Side-chain substitutions in a nanobody designed against a Streptomyces isomerase

The starting design was a 117-residue nanobody (VHH) modelled against a helical surface of 5-carboxymethyl-2-hydroxymuconate Delta-isomerase from Streptomyces. All structures were generated by a model, and all effects on binding were predicted from them rather than measured.

Target sequence: MPHLVLEYSGNVRDSFDPTAVLAEVHTALTTAGGFRPQDFKSRAVRLDTYAVGDGSREQSFANLDVRTFAGKSPETKAALAEAALAVLTRAFAQTMSETSCDVSVQVTELDRASYARARSEHA

Starting nanobody sequence: QVQLQESGGGLVQAGGSLRLSCKASGIVSRILLTTWYRQAPGKERELVALISSRGNTLTVDSVKGRFTISRDNVQNTVYLEMNNLKPEDTAVYYCNAVLFADPNEYWGQGTQVTVSS

Modelled complex:
Amino acid sequence: MPHLVLEYSGNVRDSFDPTAVLAEVHTALTTAGGFRPQDFKSRAVRLDTYAVGDGSREQSFANLDVRTFAGKSPETKAALAEAALAVLTRAFAQTMSETSCDVSVQVTELDRASYARARSEHA
Amino acid sequence: QVQLQESGGGLVQAGGSLRLSCKASGIVSRILLTTWYRQAPGKERELVALISSRGNTLTVDSVKGRFTISRDNVQNTVYLEMNNLKPEDTAVYYCNAVLFADPNEYWGQGTQVTVSS
Repeated sequence: MPHLVLEYSGNVRDSFDPTAVLAEVHTALTTAGGFRPQDFKSRAVRLDTYAVGDGSREQSFANLDVRTFAGKSPETKAALAEAALAVLTRAFAQTMSETSCDVSVQVTELDRASYARARSEHA
Repeated sequence: QVQLQESGGGLVQAGGSLRLSCKASGIVSRILLTTWYRQAPGKERELVALISSRGNTLTVDSVKGRFTISRDNVQNTVYLEMNNLKPEDTAVYYCNAVLFADPNEYWGQGTQVTVSS
């Protein structure tokens, strides 16, 4: 199931392939977390409109939301978030060195009872 | 800006135990995450366990209950305690570190673990 949303402010300095960054995040979240690579639905959004802090100096941010079904222990969720954070701190290293940059990851639990899905198969 | 040195590998009989060590030197205060990987002949490298600088741990299901990851902050060493070893645990074990705001990953040279039946 997991849905991943990577959002970052448009003033980031790094030049990266967002698809490659998402693939690295998928690997970091691995089968150890009970995820299958084929189950990820991920997107990255460069934000043209954003506000960071009080605006008194150049600031940037990147945030990853890992949306998954409830049932993981708090320790497992924390470790998954930190594993994904390690990928992001590498991907945004130039931005973090050149600006005041906040990089964060959260694991958001979804209630399975309120989740609906339909899919098609095409051979 | 860190160097990682694994130790503690060797030959052991099935059911036996080993403790791997990953000693870090250099700018160790910037380490965000330390991960043990393993690679068996002809297989892709796979994650085994990780520990964050905050002490959160994750261990893959295939070794859960048998392997434990821990850290000694005085000696800057991450341990992998491996119990009830099986022949399928045979692999080269690698230590990996990721640092805060560093584009690089840092790897040790690996330590061989061989589990005989």

Numbering was sequential along each chain, not by an antibody scheme. In the binder's CDR1 loop, L32 lay against target L85, A86 and T89, and L33 against target A83 and A86. In CDR2, S52 and N56 hydrogen-bonded to target E82, R54 formed a salt bridge with it, and L58 rested on target A32, A79 and L80. In CDR3, V98 met target A86 and R90, F100 and A101 met target M96, P103 covered target A93, and E105 paired with target R90. Each trial altered the parent, meaning the best binder up to that point.

Trial 1 made the CDR3 substitution F100N, replacing a phenylalanine that leaned on target M96. The variant was predicted to outperform the parent and was carried forward. N100 hydrogen-bonded to target T89 and the binder's P103 backbone gained a hydrogen bond to target R90, although binder L32 lost contact with target A86. A small amide able to pair with the threonine hydroxyl probably suited this site better than an aromatic ring.

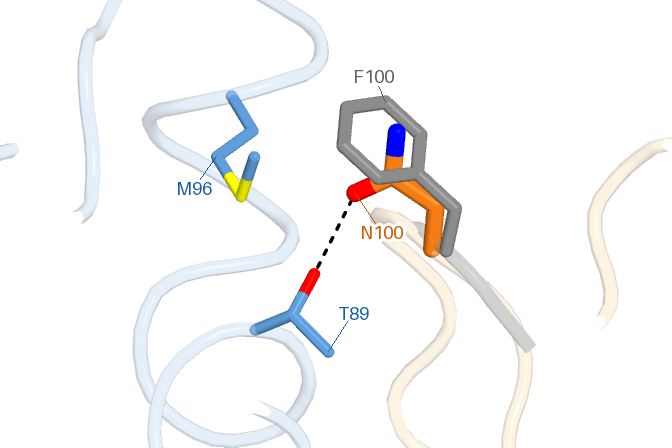
F100N beside target T89 and M96, with the old side chain in gray, the new one in orange and target residues in blue. Here and below, any dashes link polar atoms that lie close in one sampled model; a bond that most other predictions lack is treated as absent in the text.

Trial 2 introduced L32I in CDR1, where the parent's leucine contacted target T89. The computed advantage went to the variant, which became the parent. I32 reached target A86 as well as T89, while binder A101 lost its contact with target M96. Branching closer to the backbone may have fitted the side chain more snugly against the helix.

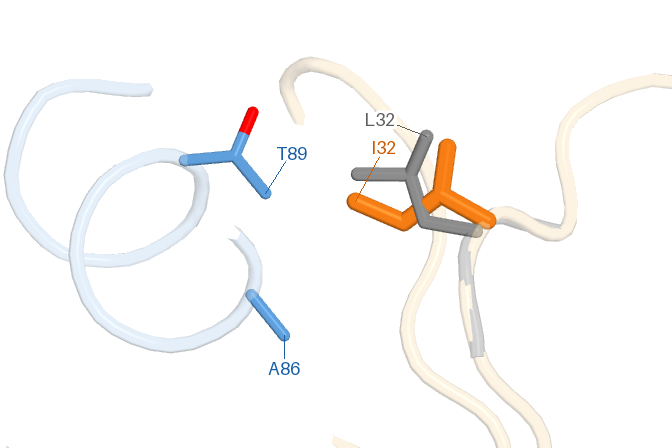
L32I with target A86 and T89.

Trial 3 made the same exchange in CDR2, L58I, at a leucine then touching target A32 and A79. The predicted effect on binding was favorable, and the substitution was kept. I58 retained both contacts and added target L80. Elsewhere, binder N56 gained contact with target A79, the binder's T57 backbone hydrogen-bonded to target E75, and binder A101 returned to target M96. Isoleucine's shape apparently matched this nonpolar patch and helped the loops settle.

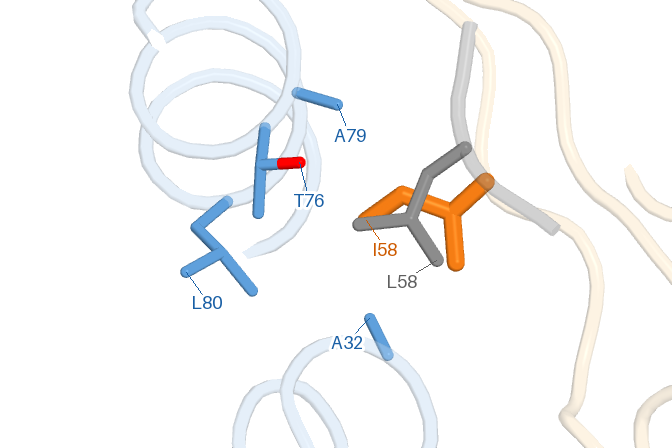
L58I with target A32, T76, A79 and L80.

Trial 4 tested I58M, replacing the isoleucine seated on target A32, A79 and L80. With this substitution, engagement of the target was expected to be severely impaired. The variant could not be placed reliably on the target. Methionine is also hydrophobic but is longer, unbranched and more flexible, which suggested that nonpolar character alone was insufficient here.

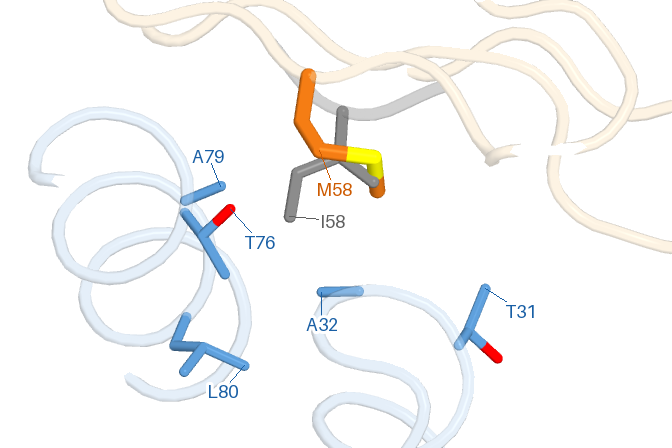
I58M with target T31, A32, T76, A79 and L80.

Trial 5 combined N56W, P103V and E105D. In the parent, N56 touched target A78 and A79 and hydrogen-bonded to E82, P103 contacted target R90 and A93, and E105 formed a salt bridge with target R90. The combination was predicted to make the binder far less potent at binding. The nanobody adopted another pose, with W56 against target A28 and T31 and no lasting contact from V103 or D105. The bulky indole may not have fitted beside target E82, but the trial did not separate the three effects.

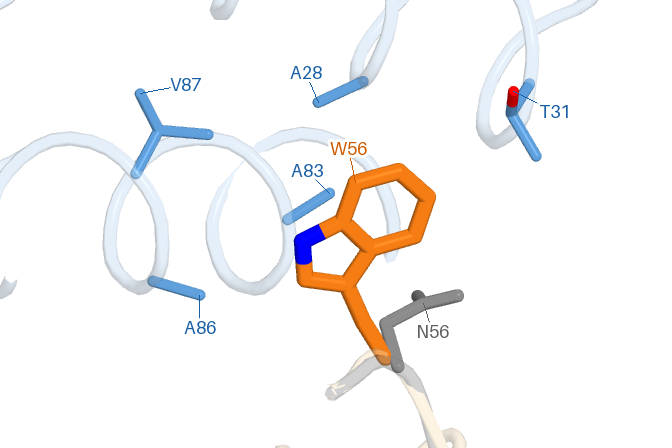
N56W with target A28, T31, A83, A86 and V87, the parent superimposed on the variant's pose.

Trial 6 made D102E in CDR3, lengthening an aspartate that only grazed target T89, R90 and A93. The substitution sharply lowered predicted affinity. No well-defined binding mode emerged, and the parent's sparse contacts did not explain so large an effect.

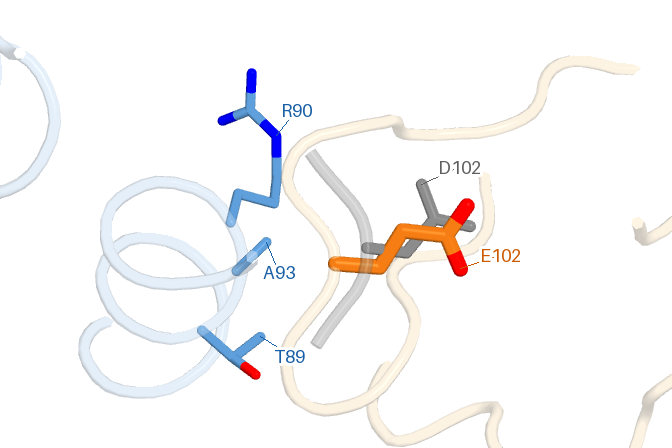
D102E with target T89, R90 and A93, the variant superimposed on the parent's pose.

Trial 7 introduced I58A, trimming the side chain that covered target A32, A79 and L80. The variant was predicted to underperform the parent by a wide margin. A58 merely brushed target E75 and A79, and hydrogen bonds were lost from binder T57 to target E75 and from binder N100 to target T89. A methyl group was probably too small to fill the patch, loosening the interface as far away as CDR3.

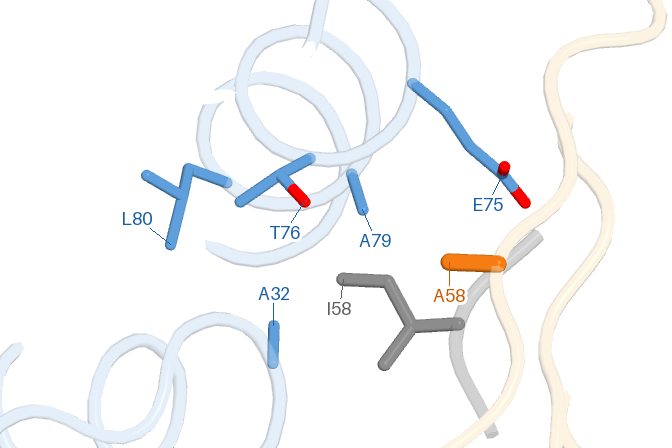
I58A with target A32, E75, T76, A79 and L80.

Trial 8 tested S52Y in CDR2, where serine sat against target E82 and hydrogen-bonded to it. The computed advantage lay heavily with the parent. The variant had no dependable pose. Tyrosine retains a hydroxyl but carries it on a large ring, which probably could not be accommodated so close to the helix.

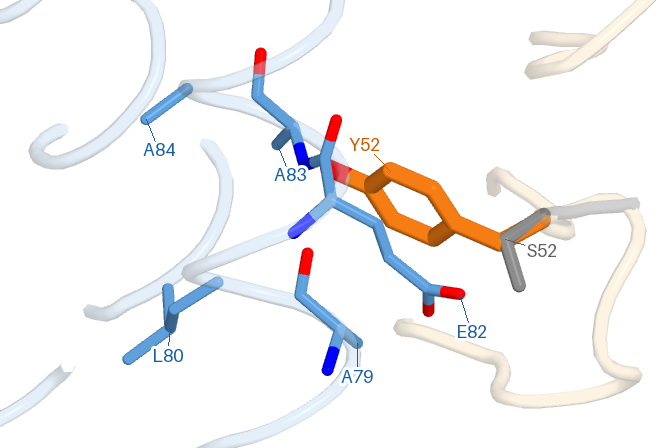
S52Y with target A79, E82 and A83, the variant superimposed on the parent's pose.

Trial 9 combined T57I, P103Y and N104L. T57 had hydrogen-bonded to target E75, P103 had contacted target R90 and A93, and N104 had only skimmed target R90. The predicted effect was strongly unfavorable. The binder shifted to a different arrangement, in which Y103 hydrogen-bonded to target D14 and touched A93, while I57 and L104 made no consistent contact. The decline could not be assigned to any one substitution.

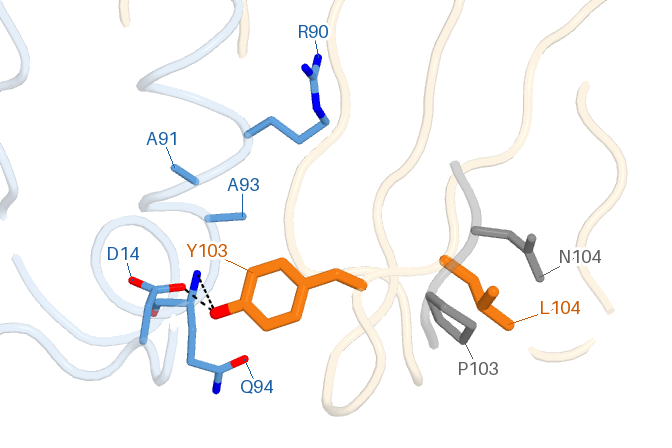
P103Y and N104L with target D14, R90 and A93, the parent superimposed on the variant's pose.

Trial 10 made P103V alone, at the proline that rested on target A93 and hydrogen-bonded through its backbone to target R90. Engagement of the target was expected to be greatly weakened. Modelling yielded no convincing complex. Valine is similar in size but lacks the ring that restrains the backbone, so proline may have been holding CDR3 in shape.

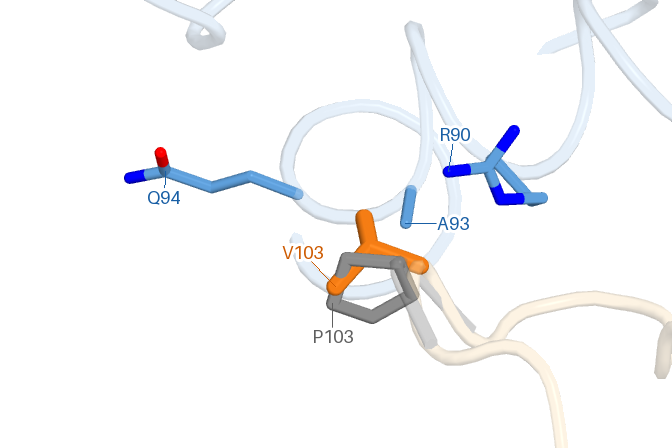
P103V with target R90, A93 and Q94, the variant superimposed on the parent's pose.

Trial 11 introduced I58T at the isoleucine facing target A32, A79 and L80. The substitution was predicted to leave the binder much less able to bind. Its position on the target was uncertain. Threonine branches as isoleucine does but is smaller and polar, and its hydroxyl was probably a poor match for these hydrocarbon side chains.

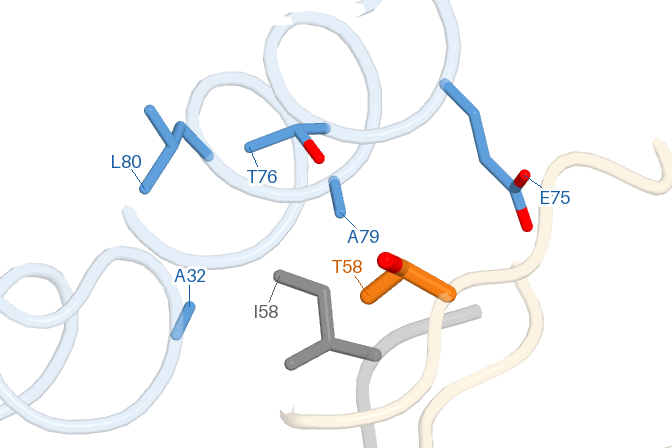
I58T with target A32, E75, T76, A79 and L80.

Trial 12 tested P103K, putting a positive charge in place of the proline next to target R90 and A93. This greatly reduced computed affinity. In an altered pose, K103 formed a salt bridge with target D14, kept the backbone hydrogen bond to target R90 and hydrogen-bonded to the backbone of target A91. The new polar contacts apparently did not compensate for losing proline's rigidity and the parent's pose.

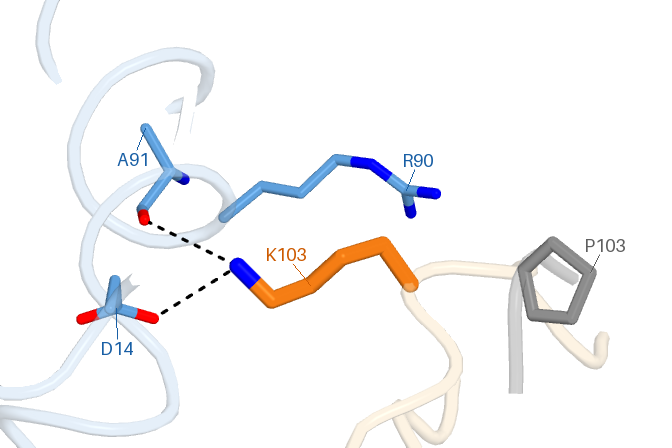
P103K with target D14, R90 and A91, the parent superimposed on the variant's pose.

Trial 13 made N100R, replacing the asparagine that hydrogen-bonded to target T89. The variant was predicted to fall far short of the parent. No reliable docking arrangement was found. Together with the earlier phenylalanine, arginine suggested that this position preferred a compact polar group to a large side chain.

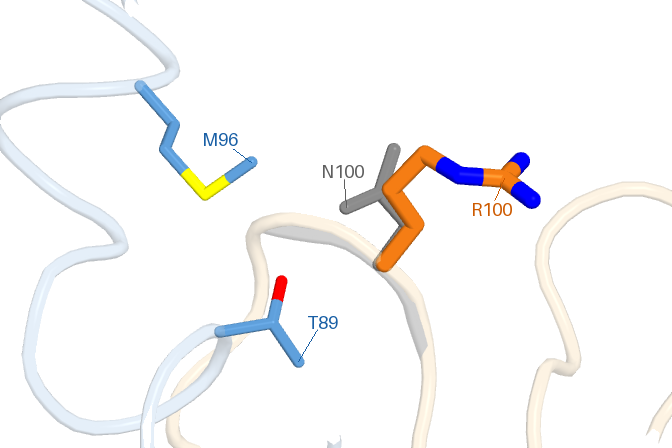
N100R with target T89 and M96, the variant superimposed on the parent's pose.

Trial 14 introduced A101H in CDR3, where alanine touched target M96 and made a backbone hydrogen bond to target T89. The modelled comparison strongly favored the parent. The variant did not settle into a clear pose. An imidazole ring may have crowded a site where the loop's backbone approached the target closely.

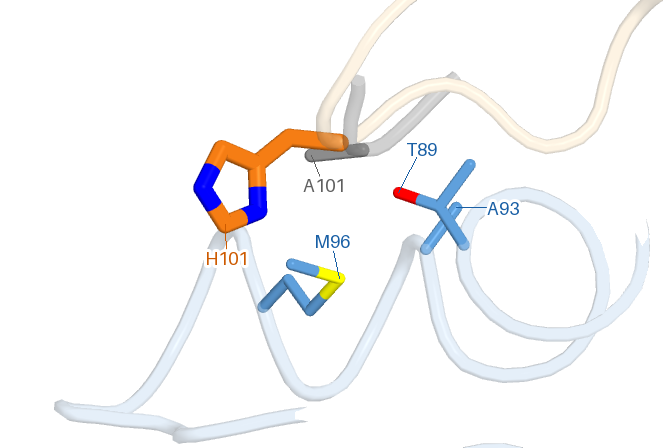
A101H with target T89, A93 and M96, the variant superimposed on the parent's pose.

Trial 15 combined N56V, A101F and E105W. N56 had contacted target A78, A79 and E82, A101 had met target T89 and M96, and E105 had paired with target R90. The prediction for binding was highly unfavorable. The nanobody was repositioned, with V56 on target A83, W105 on target M96 and F101 lacking a stable partner. Trading polar contacts in two loops for hydrophobic groups plausibly displaced it, although individual contributions were unresolved.

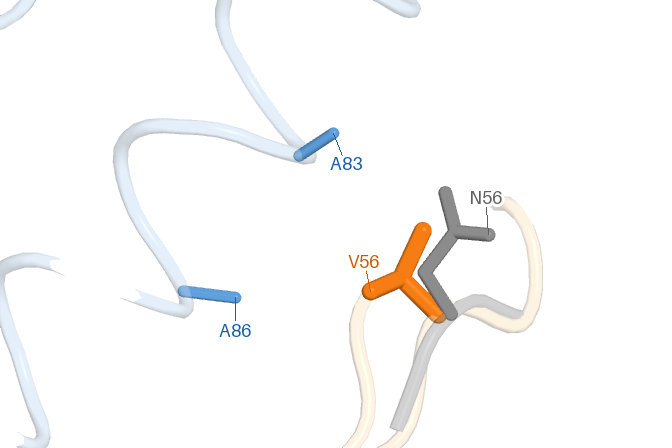
N56V with target A83 and A86, the parent superimposed on the variant's pose.

Trial 16 combined I32L, T57N and E105Q. I32 had contacted target A86 and T89, T57 had hydrogen-bonded to target E75, and E105 had paired with target R90. Engagement of the target was expected to be enhanced, and all three substitutions passed into the new parent. The restored L32 touched target L85, A86 and T89. N57 gave up the bonds to target E75 and only grazed A79, Q105 lay against target R90 without a salt bridge, and binder R54 no longer rested on target E82. Broader packing by L32 may have helped, but leucine had fared worse than isoleucine in trial 2, and the contacts did not clearly explain the joint gain.

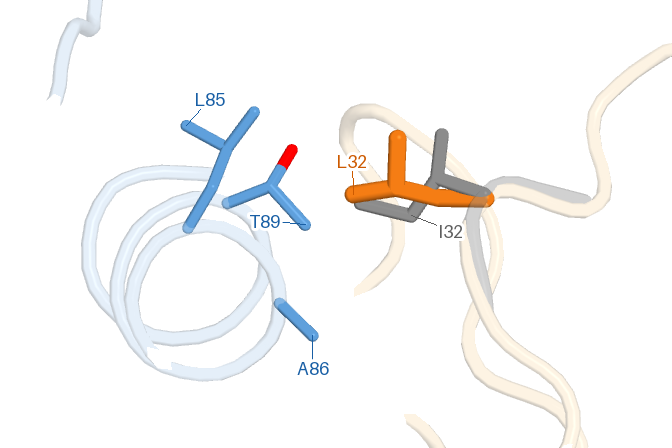
I32L with target L85, A86 and T89.

Trial 17 tested D102T at the aspartate that still made only glancing contact with target T89, R90 and A93. The substitution was predicted to render binding far weaker. The complex could not be modelled with confidence. Since glutamate had also fared poorly, aspartate may have supported the loop's conformation in a way that target contacts did not reveal.

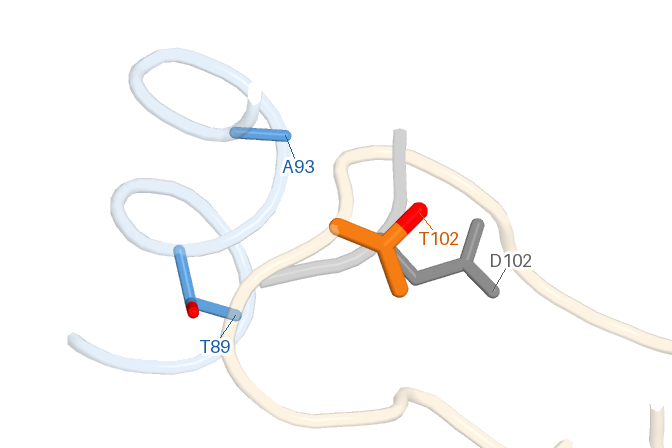
D102T with target T89 and A93, the variant superimposed on the parent's pose.

Trial 18 applied P103K to the current parent, whose proline rested on target A93. Predicted affinity dropped steeply. K103 formed a salt bridge with target D14 and touched A93, but the pose again changed, consistent with a structural role for proline in both backgrounds.

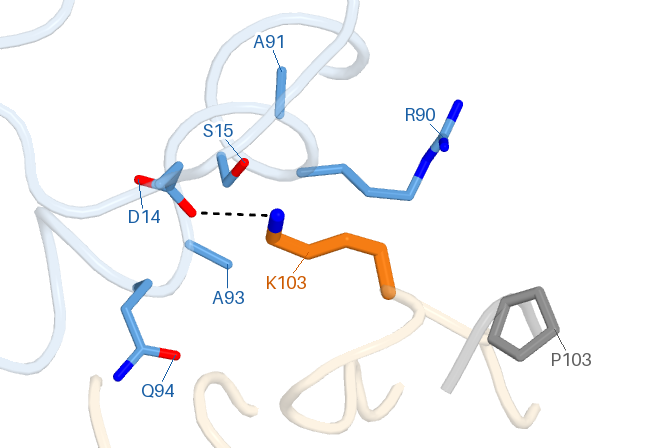
P103K with target D14, R90 and A93, the parent superimposed on the variant's pose.

Trial 19 made A101G, at the alanine that contacted target M96 and hydrogen-bonded through its backbone to target T89. The variant was predicted to perform far below the parent. No trustworthy pose was obtained. Glycine removes the methyl group and frees the backbone, so this result and that for histidine suggested a need for a small side chain with limited flexibility in the loop.

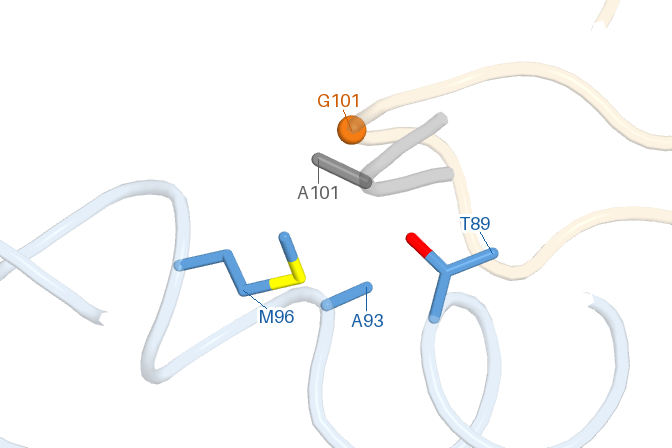
A101G with target T89, A93 and M96, the variant superimposed on the parent's pose.

The best design overall came from trial 16. It differed from the start by T57N, L58I, F100N and E105Q, with position 32 back at leucine. It was predicted to bind far better than the starting design, and its interface was modelled with confidence.

Final nanobody sequence: QVQLQESGGGLVQAGGSLRLSCKASGIVSRILLTTWYRQAPGKERELVALISSRGNNITVDSVKGRFTISRDNVQNTVYLEMNNLKPEDTAVYYCNAVLNADPNQYWGQGTQVTVSS

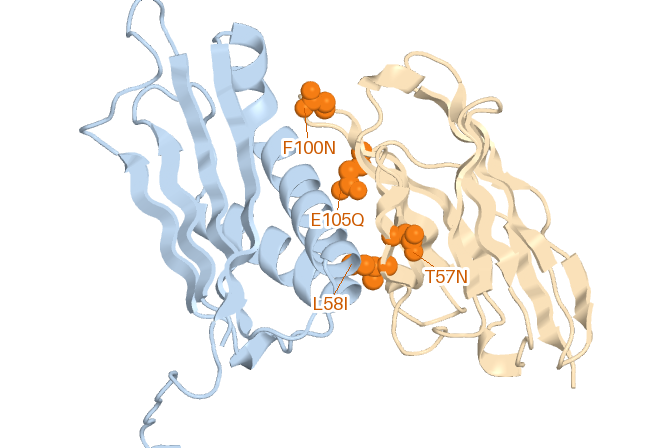
The final complex, with the target in pale blue, the binder in pale orange and the side chains that differ from the start as orange spheres.

The predictions favored a binder that laid closely fitting aliphatic side chains on the target's alanine-rich helical surface. Binder position 58 called for isoleucine against target A32, A79 and L80, with leucine second and methionine, threonine and alanine far behind. Leucine or isoleucine served at binder position 32, near target A86 and T89. Binder L33, V98 and framework L47, the last touching target T31, added packing but were never varied. Compact polar residues were favored opposite the target's polar groups, namely binder S52 and N56 at target E82 and binder N100 at target T89, although N56 was changed only in combinations. In CDR3, the predictions favored A101 against target M96, P103 against target A93 and the lightly contacting D102 between them, while the salt bridge from binder position 105 to target R90 appeared dispensable in the combination that included glutamine. They argued against bulky residues at binder positions 52, 100 and 101, against glycine at 101, and against replacing D102 or P103, even with a close analogue or in exchange for a new salt bridge.